# A nanobody against the helical face of an acylphosphatase

A tryptophan stands on one helix of the acylphosphatase from Litorilituus, among isoleucines, an alanine and a histidine. This helix and the neighbouring strands form the site for a 121-residue nanobody. Every structure and effect described here comes from prediction, with no binding measured.

Target sequence: MTTKQIKAIVSGKVQRVWFRANTQKKAIELGLTGQAINLANGNVEVIACGEQADIEQLIAWLHIGSEKAVVDKVEVEELESVATFTDFTTG

Starting nanobody: QVQLQESGGGVVGPGGSLRLACAFSGRTSSSFVVAWFRQTPGEERDFVAAIRWSGGSTSYGDFVEGRFTITRDNAKNTVNLQMNFLKPEDTADYYCAAFLVEGFKLIKQYWGQGTQVTVSS

Modelled complex:
């Protein structure tokens, strides 16, 4: 069993449209830990930790986004050093 | 190339049940995530349910509240959505979609044409 960690930068109309809250909900349903954070430039940063297959399911959902979100791009980077997360939060 | 075709929509009374099917033509992949969405005219699309092709891992939108079940039928090459205890609020066009994510990247997505579900007394 190998835990993976990724950082995804989501761009588009993704702030003030419940995107972080819906990302959190999906991540918890998938058993993932991490966070979804609004960035000053209007993007959302998502860090997700868990099994690769579950992370990939989250990434698929990130391209869809919340009801009113318009997702232009999801750029994913696999992280080699593991930050420790015990839950999935928003910020 | 993959093509998706929804079926099973129709008209049902409140509290009734329907079973939607999303049939795949073409080569499937263990990396597919298959999802159902719904949309009513003039409103935004809602996420309903998703299933991972290989492992069967599932997720559901909050409004589902245990009423719907997404499953995969490998023999028929379909993904099915069993909908129970239907409410008028479930009236919508239901779409299936498949997302191919490999190496943490979305490399392909496919959408069906939709099937109408109407819940009326």
């Amino acid at each position: 069993m190998t835990t993976k960690q990724i950082k995804a930068i989501v761009s588009g109309k993704v702030q003030r449209v419940w995107f972080r809250a819906n990302t959190q909900k999906k991540a918890i349903e998938l058993g993932l830990t991490g966070q979804a954070i609004n960035l000053a430039n209007g993007n959302v940063e998502v860090i997700a930790c868990g099994e690769q297959a579950d992370i990939e399911q989250l990434i698929a959902w990130l391209h869809i986004g919340s009801e009113k979100a318009v997702v232009d791009k999801v750029e994913v980077e696999e992280l080699e050093s593991v930050a420790t997360f015990t839950d999935f939060t928003t910020g | 190339q993959v093509q998706l075709q929804e079926s099973g929509g129709g008209v049902v009374g409140p509290g009734g049940s329907l079973r939607l099917a999303c049939a795949f033509s073409g080569r499937t992949s263990s990396s597919f995530v298959v999802a159902w969405f719904r949309q009513t005219p003039g409103e935004e699309r809602d996420f309903v349910a998703a299933i991972r092709w290989s492992g069967g891992s599932t997720s559901y939108g909050d409004f589902v509240e245990g009423r719907f079940t997404i499953t995969r039928d490998n023999a028929k090459n379909t993904v099915n959505l069993q909908m129970n205890f239907l409410k008028p609020e479930d009236t919508a066009d239901y779409y299936c979609a498949a997302f191919l994510v490999e190496g943490f990247k979305l490399i392909k997505q496919y959408w069906g044409q939709g099937t109408q579900v109407t819940v009326s007394s």

Numbering runs sequentially along each chain, without an antibody scheme. Mutations are always in the binder, and each trial is compared with the running best, initially the starting nanobody.

## The helical face

Problem: In trial 1, what do R52->G and S59->T in CDR2 do together with L106->P in CDR3?

Solution: Predicted binding is about unchanged, so none is kept. Position 52 loses its salt bridge to target D54, while binder T59 hydrogen-bonds to target K26 and rests on W61. Proline leaves target H63, but binder I107 steps in. Gains and losses may cancel.

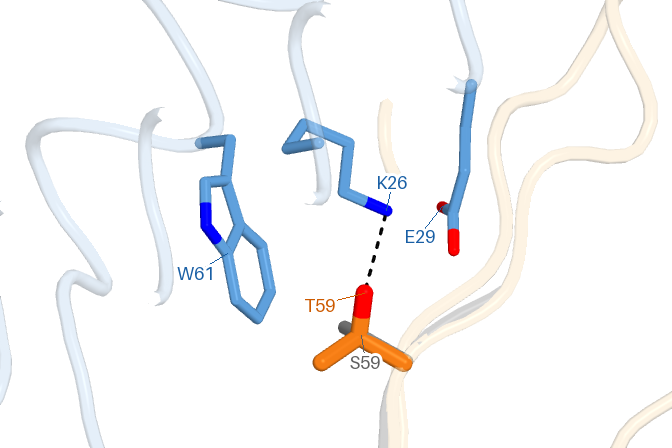
S59->T near target K26, E29 and W61, with the old binder overlaid on the new pose, the old side chain gray, the new one orange and target residues blue. In every panel, a dashed line is a polar contact in that particular model; a bond that most other predictions lack is treated as absent in the text.

Problem: Trial 2 shrinks a CDR3 side chain with F99->V. What follows?

Solution: The predicted effect is neutral, and phenylalanine stays. Valine trades target I64 for A60 and H63, while binder V33 picks up I64. The patch apparently accepts more than one nonpolar arrangement.

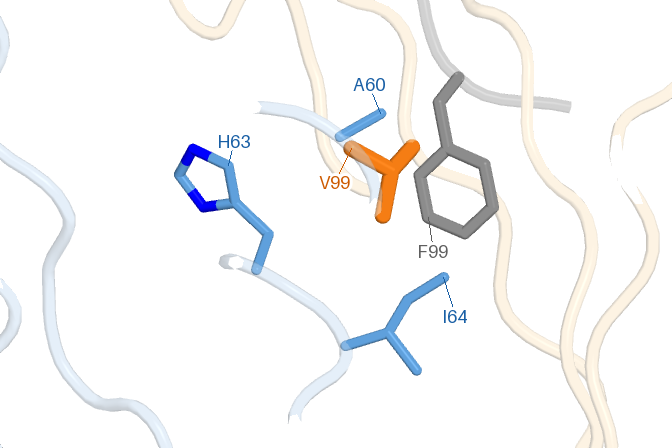
F99->V beside target A60, H63 and I64.

Problem: How does trial 3 fare with R52->Q, F99->Y and G103->N?

Solution: The trio is predicted to strengthen binding and enters the running best. Binder Q52 gives up target A53 and D54 to pack against and hydrogen-bond with Q57. Binder Y99 covers target H63 as well as I64, and binder N103 keeps the backbone hydrogen bond to target E56. Wider coverage of the helix may help, but no mutation can be credited alone.

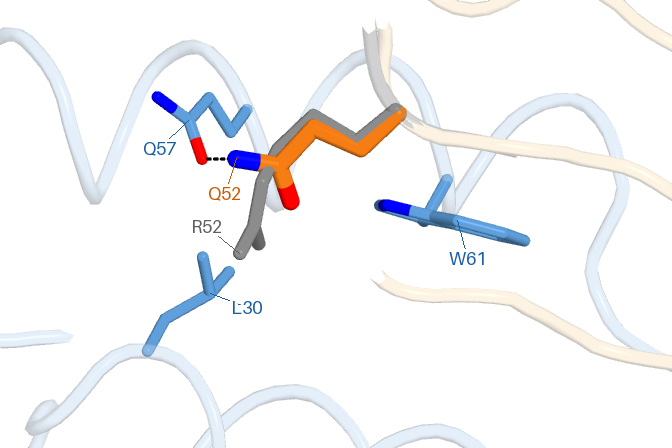
R52->Q near target L30, Q57 and W61, with the old binder overlaid on the new pose.

## The CDR loops and the edges of the site

Problem: What happens when trial 4 removes a CDR3 charge with K105->Q?

Solution: The predicted effect is positive, and the mutation is carried forward. Lysine has no lasting contact, whereas glutamine hydrogen-bonds to the backbone of target V76. A neutral amide suits the exposed backbone of a strand, which probably explains the gain.

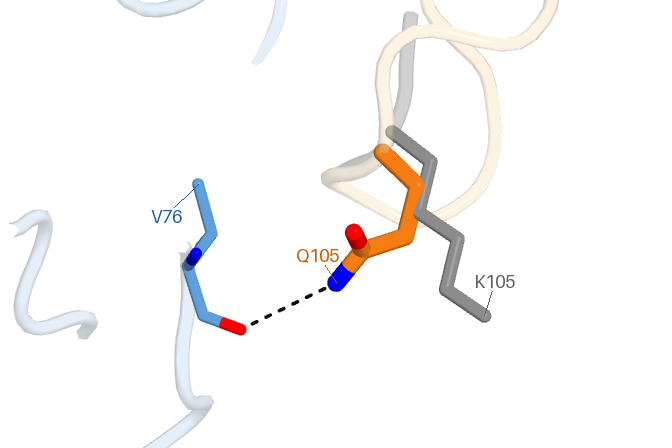
K105->Q beside target V76.

Problem: Trial 5 pairs S54->G in CDR2 with E102->R in CDR3. What is the effect?

Solution: Binding is predicted to strengthen, so both stay. Position 54 remains out of contact, and position 102 only grazes target E56 before and after. Binder S31 swaps packing on target E56 for a backbone hydrogen bond to Q57, and binder E44 loses a salt bridge to target K13. Reversing the charge near the acidic E56 might help, but the contacts do not settle the cause.

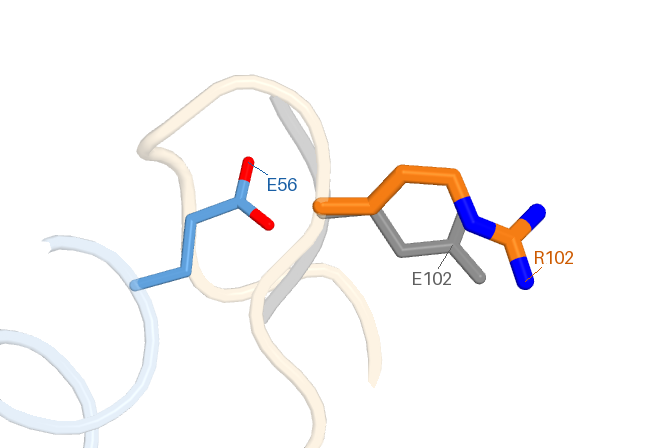
E102->R near target E56.

Problem: Does K108->S, in CDR3, matter in trial 6?

Solution: Predicted binding holds steady, and lysine is retained. Neither side chain makes a consistent contact with the target.

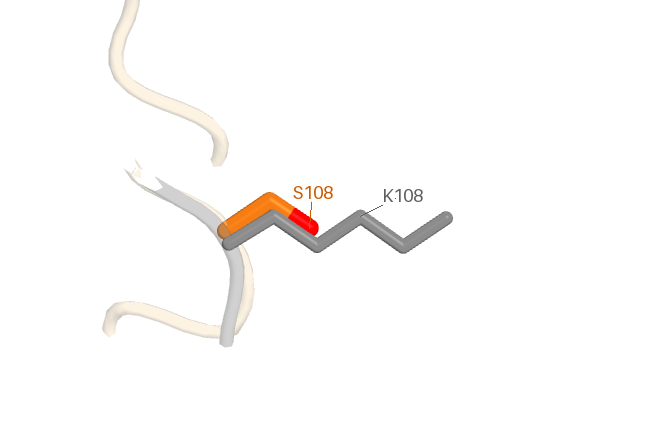
K108->S, with no target residue near enough to draw.

Problem: What does an aromatic ring bring to CDR2 in trial 7, Q52->F?

Solution: The predicted effect is neutral, so glutamine remains. The ring lies against target K26, Q57 and W61 but cannot keep the hydrogen bond to Q57. Binder S31 and S57 also lose hydrogen bonds, so added packing may merely offset lost polar contacts.

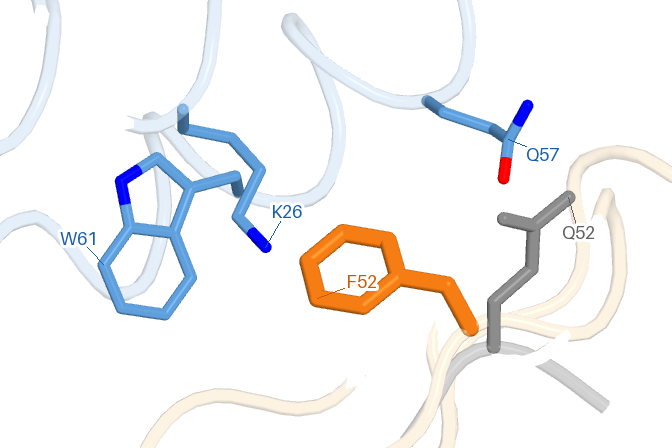
Q52->F among target K26, Q57 and W61.

Problem: Trial 8 removes a CDR3 side chain with L106->G. How does the design respond?

Solution: The predicted effect is strongly negative, and leucine stays. Position 106 leaves target H63 to binder I107, and hydrogen bonds from binder Q52 and N103 to the helix disappear. Proline also gives up H63 in trial 1, without net harm, so that loss seems an incomplete explanation. Glycine may additionally make the loop too flexible.

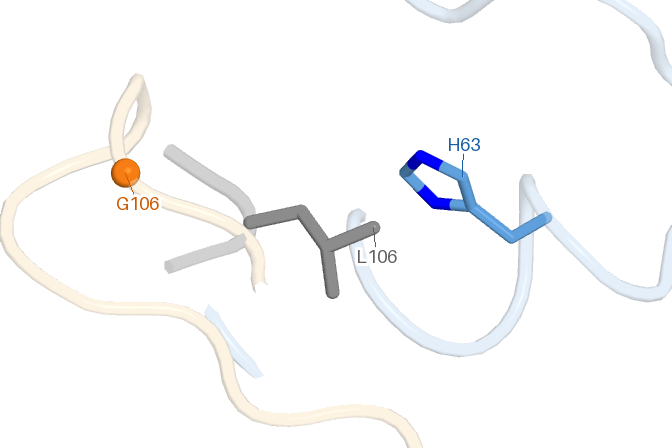
L106->G beside target H63.

## The pocket between helix and strands

Problem: What comes of F104->G, in CDR3, in trial 9?

Solution: It is predicted to weaken binding greatly and is dropped. Phenylalanine fills a pocket lined by target I6, I55 and I59 and bordered by K4, Q52, E56 and E78. With glycine, no reliable pose emerges, suggesting that this side chain anchors the nanobody.

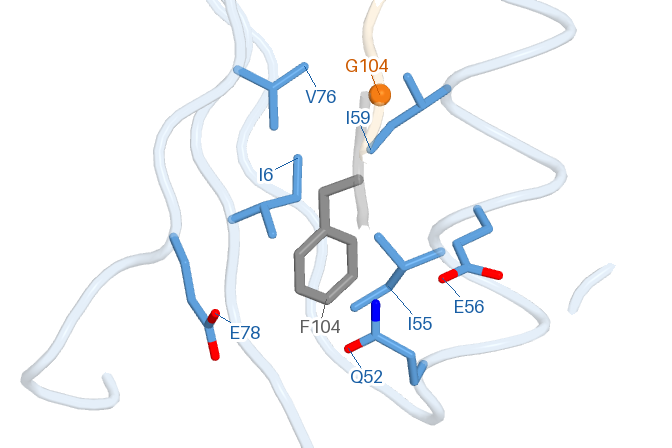
F104->G with target I6, Q52, I55, E56, I59, V76 and E78.

Problem: In trial 10, what do A35->T in CDR1 and F104->M do?

Solution: Predicted binding weakens sharply, and neither is kept. Methionine reaches the three isoleucines but no longer packs against target E56 or E78. Threonine touches target I64 as alanine does, while binder F37 loses that contact. A looser pocket fit or crowding near I64 could be responsible.

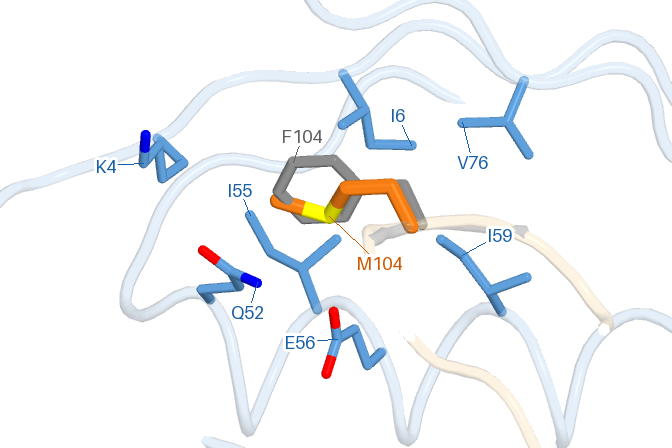
F104->M with target K4, I6, Q52, I55, E56, I59 and V76.

Problem: How does a short, branched side chain fare in trial 11, F104->V?

Solution: The predicted effect is heavily negative, so phenylalanine stays. Valine retains only target E56, including the backbone hydrogen bond, and binder L106 slips off target H63. Valine is nonpolar but appears too short to reach the isoleucines.

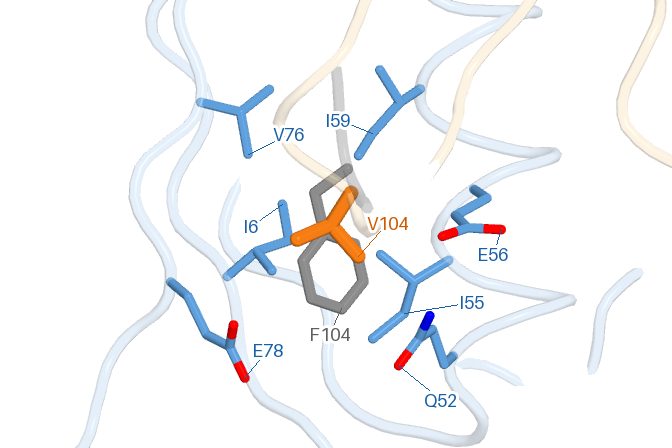
F104->V with target I6, Q52, I55, E56, I59, V76 and E78.

Problem: Trial 12 combines V33->L in CDR1 with F104->L. What results?

Solution: The pair is predicted to strengthen binding and joins the running best. Binder L33 extends from target A60 to W61. Binder L104 loses packing on target K4 and E56 but reaches all three isoleucines, Q52 and E78. Nonpolar coverage may outweigh two lost hydrogen bonds to target Q57, though the mutations' separate shares are unknown.

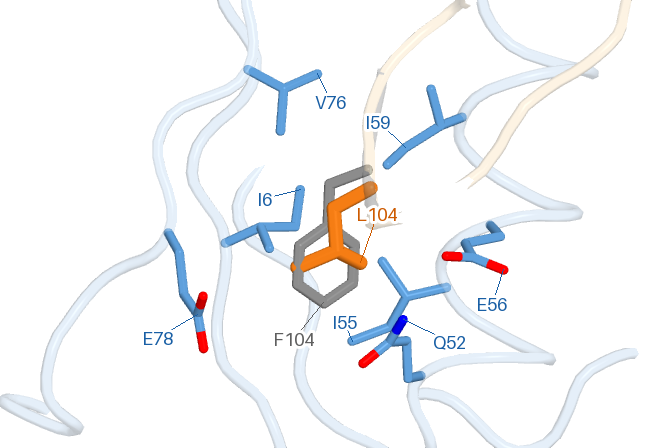
F104->L with target I6, Q52, I55, E56, I59, V76 and E78.

## Across the helical face and pocket

Problem: What does S57->Y, in CDR2, change in trial 13?

Solution: Predicted binding is much the same, and serine stays. Serine only brushes target K26 and E29, whereas tyrosine packs against E29 and L30. Binder Q52 shifts from target Q57 to K26. Extra contact at this edge seems to add little.

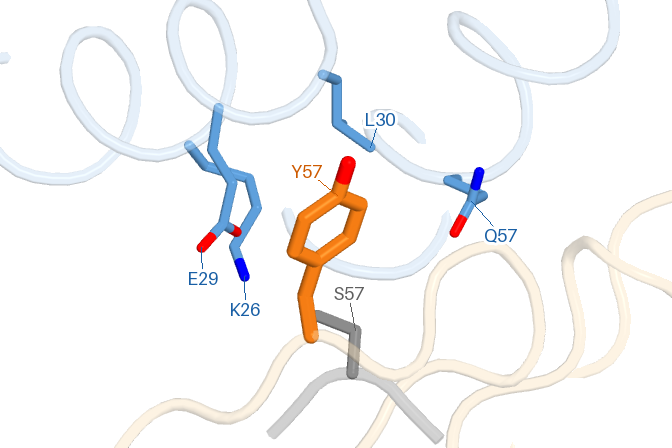
S57->Y near target K26, E29, L30 and Q57.

Problem: What happens when trial 14 shortens two side chains with L33->T and Q52->N?

Solution: The predicted effect is negative, and both are discarded. Asparagine still touches target Q57, but threonine keeps only A60. Binder positions 33, 47 and 59 all lose target W61, so uncovering the tryptophan is a plausible cause.

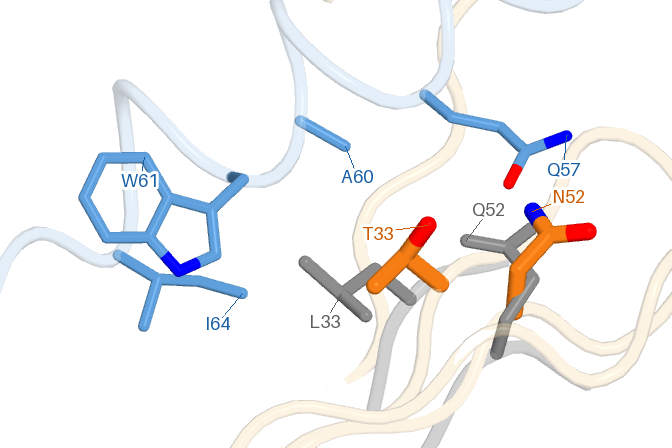
L33->T and Q52->N near target Q57, A60, W61 and I64.

Problem: How do T28->L in CDR1, G55->S in CDR2 and L104->F fare in trial 15?

Solution: Together they are predicted to strengthen binding, and all are carried forward. Positions 28 and 55 make no lasting contact before or after, while phenylalanine regains packing on target K4 and E56. A fuller pocket is the visible explanation, though indirect effects of the other two remain possible.

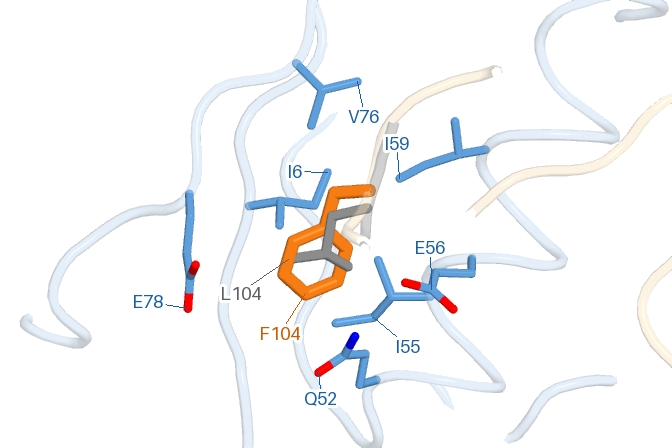
L104->F with target I6, Q52, I55, E56, I59, V76 and E78.

Problem: Trial 16 introduces charges with L33->E, Y99->D and L106->R. What is the outcome?

Solution: Binding is predicted to weaken drastically, and the running best stands. The original residues cover target A60, W61, H63 and I64, whereas the variant has no dependable pose. Burying charges against this largely nonpolar surface is probably costly, though no single mutation can be blamed.

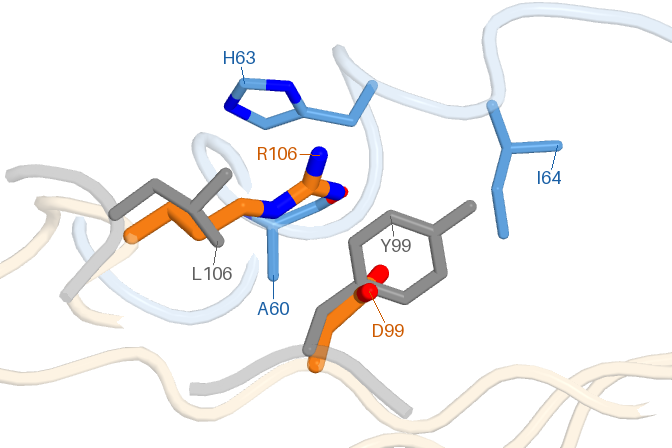
L106->R and Y99->D near target A60, H63 and I64, with the variant overlaid on the earlier design's pose.

## What the target wants

The best design comes from trial 15. It has a confidently modelled interface and is predicted to bind far more strongly than the starting nanobody.

Final nanobody: QVQLQESGGGVVGPGGSLRLACAFSGRLSSSFLVAWFRQTPGEERDFVAAIQWGSGSTSYGDFVEGRFTITRDNAKNTVNLQMNFLKPEDTADYYCAAYLVRNFQLIKQYWGQGTQVTVSS

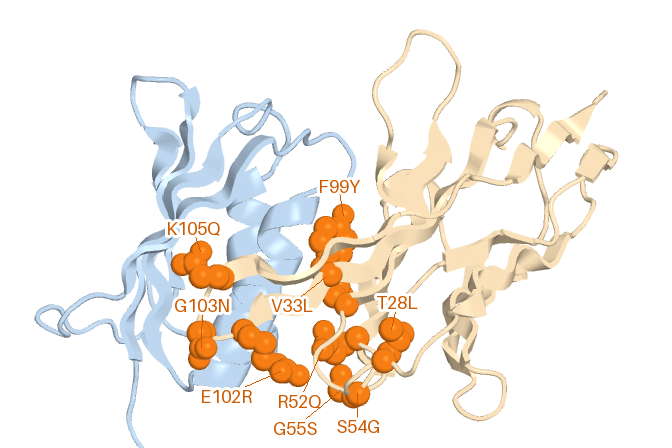
The final complex, with the target pale blue, the binder pale orange and side chains that differ from the start as orange spheres.

The predictions favor a large nonpolar side chain at binder position 104, reaching target I6, I55 and I59. Phenylalanine makes the fullest contact, and leucine appears workable. They also favor nonpolar cover over target A60, W61, H63 and I64, supplied by binder L33, Y99, V101 and L106 with framework F37 and F47.

Polar contacts frame this core. Binder Q105 hydrogen-bonds to the backbone of target V76, binder N103 and F104 make backbone hydrogen bonds to target E56, and binder D46 forms a salt bridge with target K68.

The predictions argue against glycine or valine at binder position 104, glycine at 106, shortening 33 and 52 together, and charging 33, 99 and 106 at once. Aromatic rings at 52 or 57 bring no predicted gain.